# Mutating a nanobody against the PLK3 polo box domain

The starting design was a 122-residue nanobody modelled against the polo box domain of the mouse serine/threonine-protein kinase PLK3.

Target sequence: WVSKWVDYSNKFGFGYQLSSRRVAVLFNDGTHMALSANRKTVHYNPTSTKHFSFSMGSVPRALQPQLGILRYFASYMEQ

Starting nanobody: QVQLVESGGGLVQPGGSLRLSCAASGRISVFSSSYAAAWFRQAPGQGLEAVATISSYNGRTYYADSVKGRFTISRDNSKNTLYLQMNSLRAEDTAVYYCAAAKGRRPNASYWGQGTLVTVSS

In silico complex, binder last:
């Protein structure tokens, strides 16, 4: 289940970590991004019908700001 | 100690509506302004995702793009209850829905329900 979550909705969104160690963010604009438990795969859902998966080294430049936020949440959850 | 109990799930036809409730029992008011509140869902074969949240900062609501315009999250602190109004339901909304509350910005233990099943099918 969700083991931890943090409300950072004043700037970015809601971050949560699953018991599997998957980390996800519901951004304030309604989009989702998730980081796999092994931290090697990024999942991005810009809409309910579109889903993209990238290896960490292959995340498009346009998504690097969102990835930075997701990685911040992942680091914060590990504290 | 606080327990969260979801209710209001069931079978509904596409285009229909359901209202989920999440009642909190115990001494602590967990749907007050100092708590964030959320509904999560888990569709068959998929991971948990947050679908609607209430901010602990200012009480603003946020929605996943997949439910925006169709779902409304709300709470009633006097009844210690969280709600999810679901309209224009679609087959892809089929999932177990979980309510949750968490205090402030800390990534600590939160309160969770056991889930209520929503099935959208003809």
């Amino acid at each position: 289940w969700v083991s931890k979550w943090v409300d950072y909705s004043n700037k970015f969104g809601f971050g949560y970590q699953l018991s599997s160690r998957r980390v996800a963010v519901l951004f304030n604009d309604g989009t989702h991004m998730a980081l796999s438990a092994n931290r090697k795969t990024v999942h991005y859902n810009p809409t309910s019908t579109k889903h993209f998966s990238f290896s960490m080294g292959s995340v498009p430049r346009a998504l690097q700001p969102q990835l930075g936020i997701l990685r911040y949440f992942a680091s914060y959850m590990e504290q | 100690q606080v327990q969260l109990v979801e209710s209001g799930g069931g079978l509904v036809q596409p285009g229909g509506s359901l209202r989920l409730s999440c009642a909190a029992s115990g001494r602590i008011s967990v749907f007050s302004s100092s708590y964030a509140a959320a509904w999560f869902r888990q569709a068959p074969g998929q991971g948990l995702e947050a679908v609607a949240t209430i901010s602990s900062y200012n009480g603003r609501t946020y929605y996943a793009d997949s439910v925006k315009g169709r779902f409304t999250i709300s709470r009633d602190n006097s009844k210690n209850t969280l709600y999810l109004q679901m309209n224009s339901l679609r087959a892809e909304d089929t999932a177990v829905y979980y309510c949750a509350a968490a205090k402030g910005r800390r990534p600590n233990a939160s309160y969770w329900g056991q889930g209520t099943l929503v099935t959208v099918s003809s």

Residues are numbered sequentially along each chain, not by an antibody scheme. All structures, and all judgments of whether binding rose, fell or held, were computed rather than measured.

The nanobody lay across the target's strands. Its framework residues F40, L48, A50 and W112 covered target W1, V2, Y16 and L26, while CDR1 and CDR3 gathered around target W5. In CDR2, S55, S56, Y57 and Y62 met the target's polar stretch from D7 to N10, where a strand runs into a loop.

## Variant 1: T53G and Y57N

For the T53G/Y57N variant, predicted affinity declined. Glycine gave up most of T53's packing on target F14. Asparagine lost Y57's hydrogen bond to the target D7 backbone and its packing on D7, Y8 and N10. Either CDR2 mutation could have been responsible.

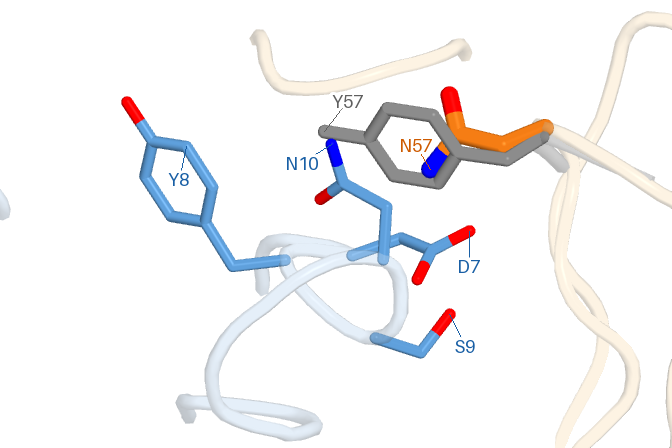
Y57N beside target D7, Y8, S9 and N10, with the old side chain gray, the new one orange and target residues blue. Each close-up shows one of several predicted models, with close polar atoms joined by dashes; the description keeps to bonds found in a majority of the models.

## Variant 2: Y57G and N108D

The predicted effect of Y57G with N108D was weaker binding. G57 made no lasting target contact, and nearby S55 lost its hydrogen bond to target S9. In CDR3, D108 formed a salt bridge with target K4, which apparently did not compensate.

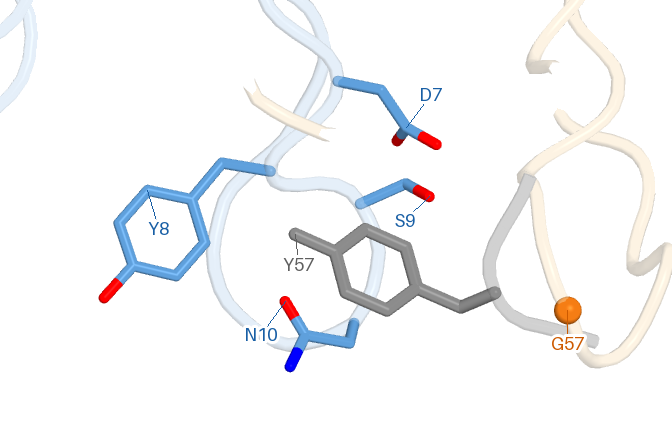
Y57G beside target D7, Y8, S9 and N10.

## Variant 3: N108D

As a result of N108D alone, predicted affinity was neither gained nor lost. Like the asparagine, the aspartate only grazed target S3 and W5, and the salt bridge to K4 did not recur. This peripheral position seemed indifferent to the added charge.

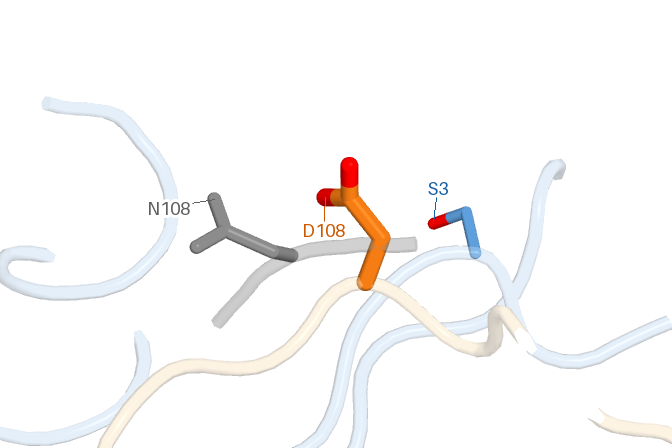
N108D near target S3.

## Variant 4: S56A and N108D

For the S56A/N108D variant, computed affinity held steady. Alanine removed the serine hydroxyl's hydrogen bond to target D7 but kept the backbone one, while D108 had no stable partner. Binder Y57 also let go of target D7 and Y8, suggesting that these contacts were dispensable or offset elsewhere.

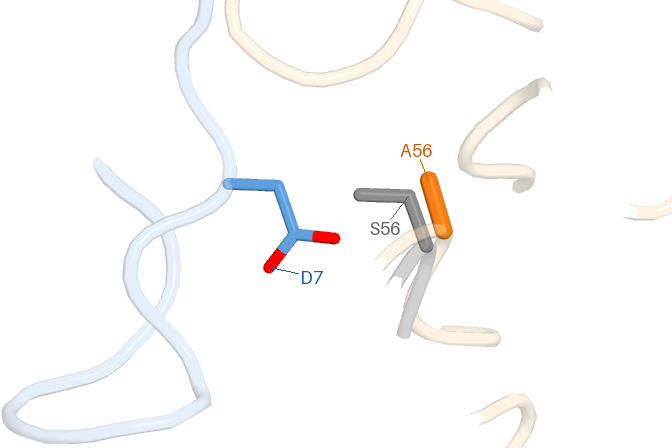
S56A beside target D7.

## Variant 5: S56A and S110N

With S56A and S110N, binding was predicted to be neither stronger nor weaker. A56 again kept its backbone bond to target D7. In CDR3, N110 still rested on target W5 and added hydrogen bonds to it. Such bonds replace bonds to water, which may explain why the pair brought no net benefit.

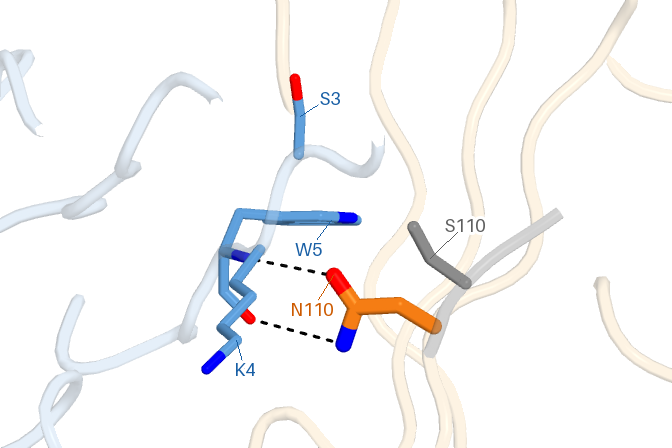
S110N beside target S3, K4 and W5.

## Variant 6: Y57G

As a result of Y57G alone, modelled affinity fell. The tyrosine's contacts with target D7, Y8 and N10 vanished, as did the bond from binder S55 to target S9. This mutation was enough to account for variant 2. The ring may have helped position CDR2 as well as covering the target.

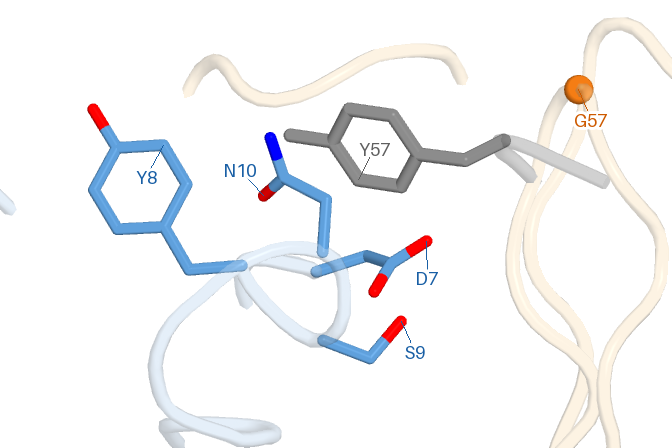
Y57G with target D7, Y8, S9 and N10.

## Variant 7: T53Y

For the T53Y variant, predicted affinity declined. Threonine had packed on target F14, whereas tyrosine also reached S9 and L26 and hydrogen-bonded to N28. These richer contacts did not explain the decline.

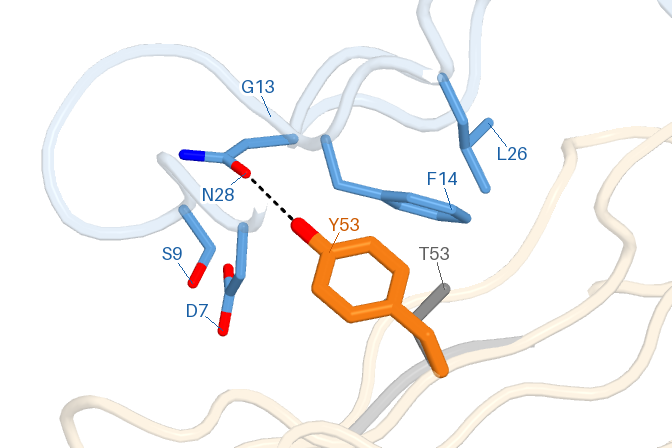
T53Y among target S9, F14, L26 and N28.

## Variant 8: S55Y

The expected effect of S55Y was much weaker binding. Serine had hydrogen-bonded to target S9, but with tyrosine the nanobody could not be placed reliably. The ring may have been too large for this site.

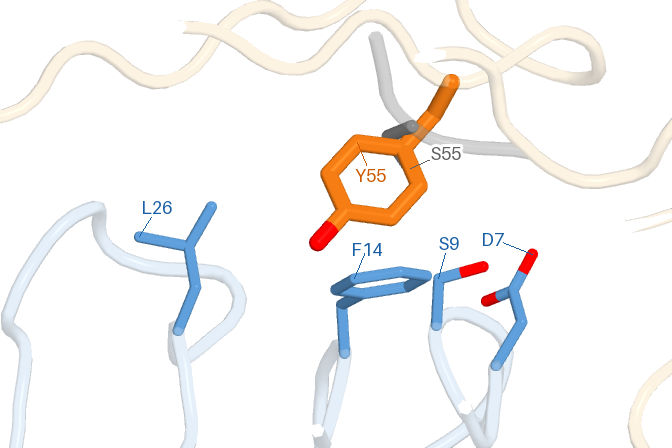
S55Y near target D7, S9, F14 and L26, with the old binder laid onto the new pose.

## Variant 9: I54V

As a result of I54V, computed affinity dropped. Both side chains only brushed target D7 and F14, but framework A50 lost its backbone hydrogen bonds to target Y16 and H32. Trimming this CDR2 residue may therefore have acted indirectly, by changing how the nanobody sat. The starting design remained the running best.

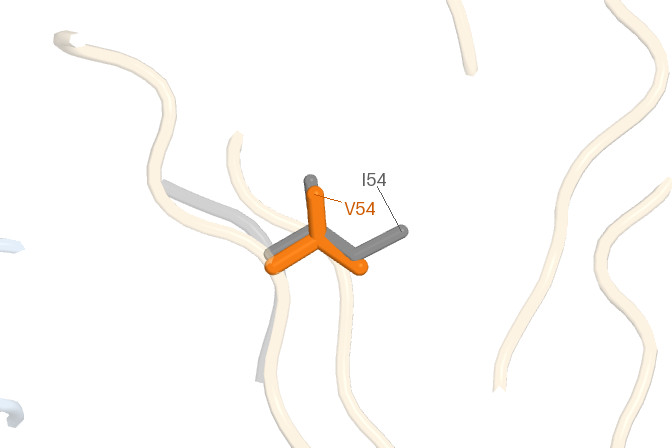
I54V, with no target residue close enough to be drawn.

## Variant 10: S56Y and Y62Q

For the S56Y/Y62Q variant, predicted affinity improved. Y56 kept the backbone bond to target D7 and replaced serine's side-chain bond with packing. Y62 had bonded to the target S9 backbone and covered S9, F14 and N28, whereas Q62 only skimmed S9 and N28. Framework F40 and A50 now settled against target F14. The pair, whose effects this variant could not separate, became part of the running best.

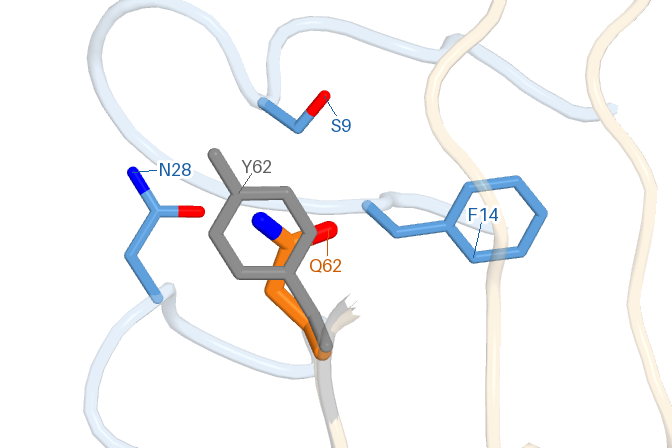
Y62Q beside target S9, F14 and N28.

## Variant 11: Y56S

The predicted effect of the Y56S reversion was much weaker binding. Serine regained its side-chain hydrogen bond to target D7, but the ring's packing disappeared, and binder F40 and A50 left target F14. With Q62 present, Y56 therefore mattered greatly, perhaps by helping to seat the framework, and it was retained.

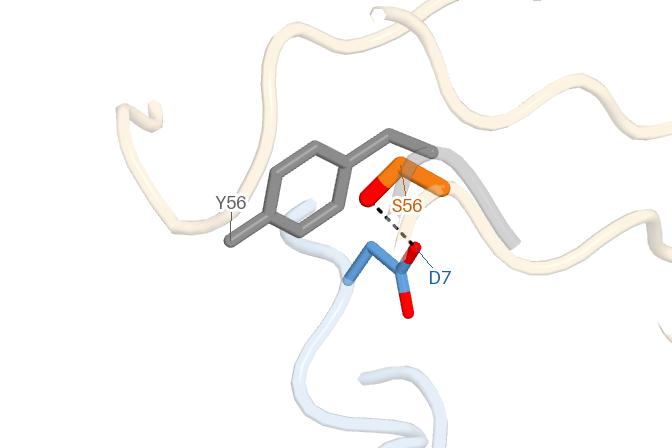
Y56S beside target D7.

## Variant 12: S55N

As a result of S55N, predicted affinity was gained. Asparagine preserved the hydrogen bond to target S9, added bonding to D7 and packed on N10, which binder Y57 released. Binder Q62 also bonded to S9. A compact amide, able to donate and accept hydrogen bonds, plausibly reached further than serine without tyrosine's bulk. N55 joined the running best.

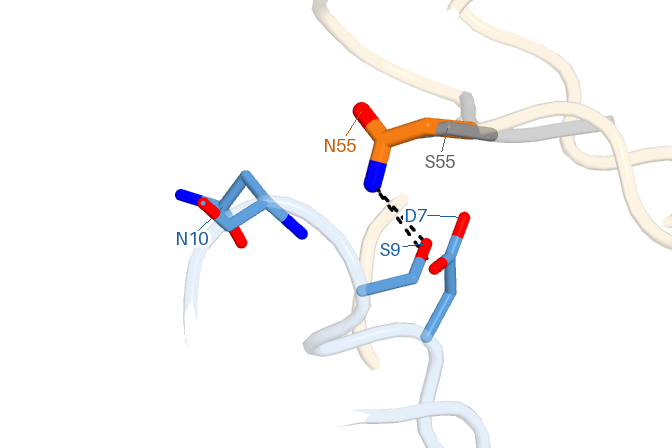
S55N among target D7, S9 and N10.

## Variant 13: R106Y

For the R106Y variant, modelled affinity improved. This CDR3 arginine had packed on target Y76 and bonded to its backbone. Tyrosine kept the packing, also lay against target V6 and hydrogen-bonded to Y72 instead. Its ring and hydroxyl appeared to suit this largely nonpolar meeting of strand and helix. Y106 was carried forward.

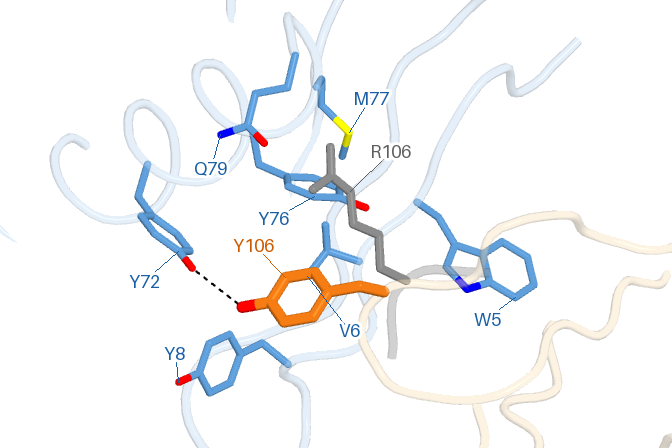
R106Y among target V6, Y72, Y76 and their neighbors.

## Variant 14: N58D and Q62Y

The expected effect of N58D with Q62Y was much weaker binding. N58 had lightly touched target N10, and Q62 had engaged S9 and N28, but the variant had no dependable placement. The new charge may have been unfavorable, or tyrosine may no longer have fitted the altered CDR2.

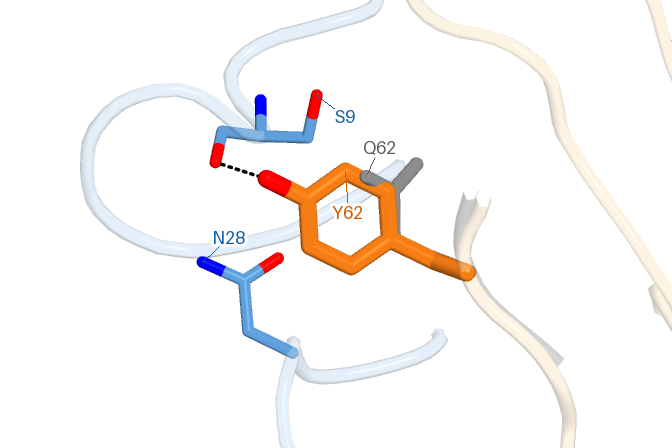
Q62Y near target S9 and N28.

## Variant 15: A101L and G104H

As a result of A101L and G104H, predicted affinity fell sharply. These small CDR3 residues had only grazed target W5 and D7, respectively, and their replacement left the binding arrangement uncertain. Added bulk or the loss of glycine's flexibility may have distorted the loop, but neither mutation was tested alone.

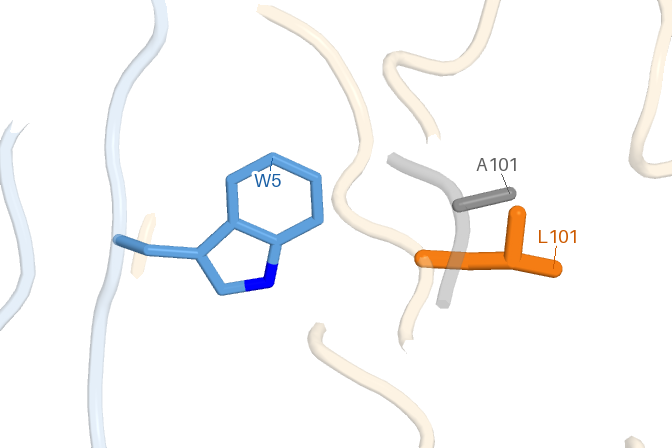
A101L near target W5.

## Variant 16: N55S

For the N55S reversion, computed affinity declined. Serine kept the bond to target S9 but lost the D7 bond and N10 packing, and binder Q62 disengaged from S9. This mirrored variant 12 and supported keeping asparagine.

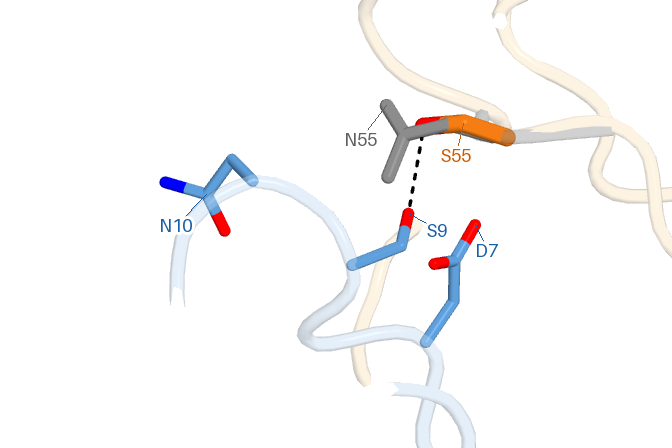
N55S among target D7, S9 and N10.

## Variant 17: T53Y and Y106V

The predicted effect of T53Y with Y106V was much weaker binding. Y53 again spread from target F14 onto S9 and L26, and binder N55 lost its bond to target D7. V106 still packed on target V6 and Y76 but had no hydroxyl to offer Y72. Because T53Y had been unfavorable alone, the loss could not be assigned solely to valine.

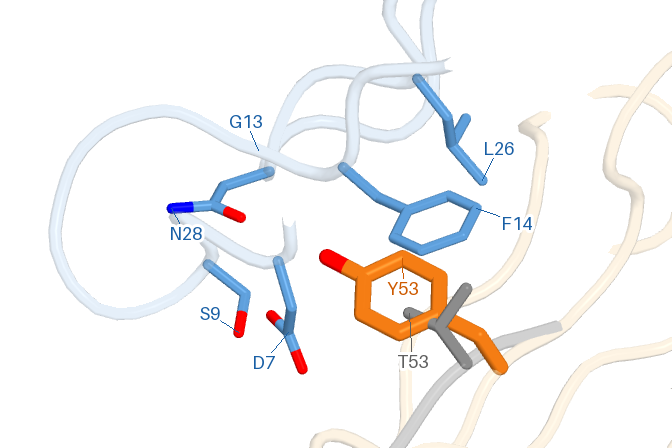
T53Y with target D7, S9, F14, L26 and N28.

## The final design

The overall best was variant 13, carrying S55N, S56Y, Y62Q and R106Y. It was predicted to bind far better than the starting design, with a confidently modelled interface.

Final nanobody: QVQLVESGGGLVQPGGSLRLSCAASGRISVFSSSYAAAWFRQAPGQGLEAVATINYYNGRTQYADSVKGRFTISRDNSKNTLYLQMNSLRAEDTAVYYCAAAKGRYPNASYWGQGTLVTVSS

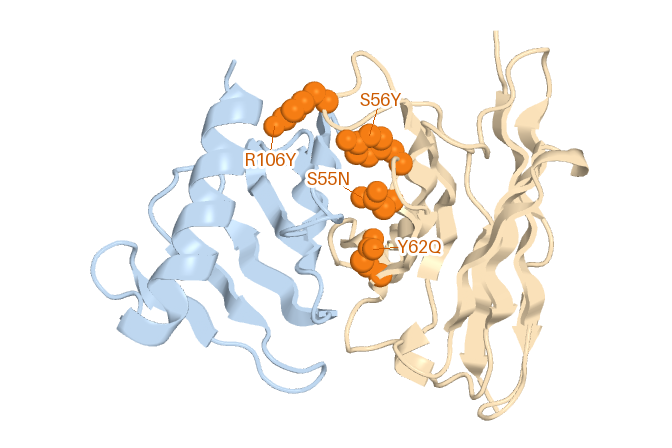
The whole final complex, with the target pale blue, the binder pale orange and the side chains that differ from the start as orange spheres.

## What this target wants from a binder

The predictions favor a nonpolar base, with binder F40, L48, A50 and W112 covering target W1, V2, W5, F14 and Y16, and backbone hydrogen bonds from binder A50 and D65. Against target D7, S9 and N10, they favor a compact amide at binder position 55 and tyrosine at 56. Glutamine at 62 accompanied these, although its own benefit was not established. At 106 they favor tyrosine, which can pack on target V6 and Y76 while bonding to Y72.

The predictions also favor keeping binder T53, I54 and Y57, although Y57 was tested only in the starting background and its contacts later faded. They argue against tyrosine at 53 or 55 and against the pairs N58D/Q62Y and A101L/G104H. Polar mutations at 108 and 110 brought no evident gain, so an added contact alone is a poor reason to expect tighter binding.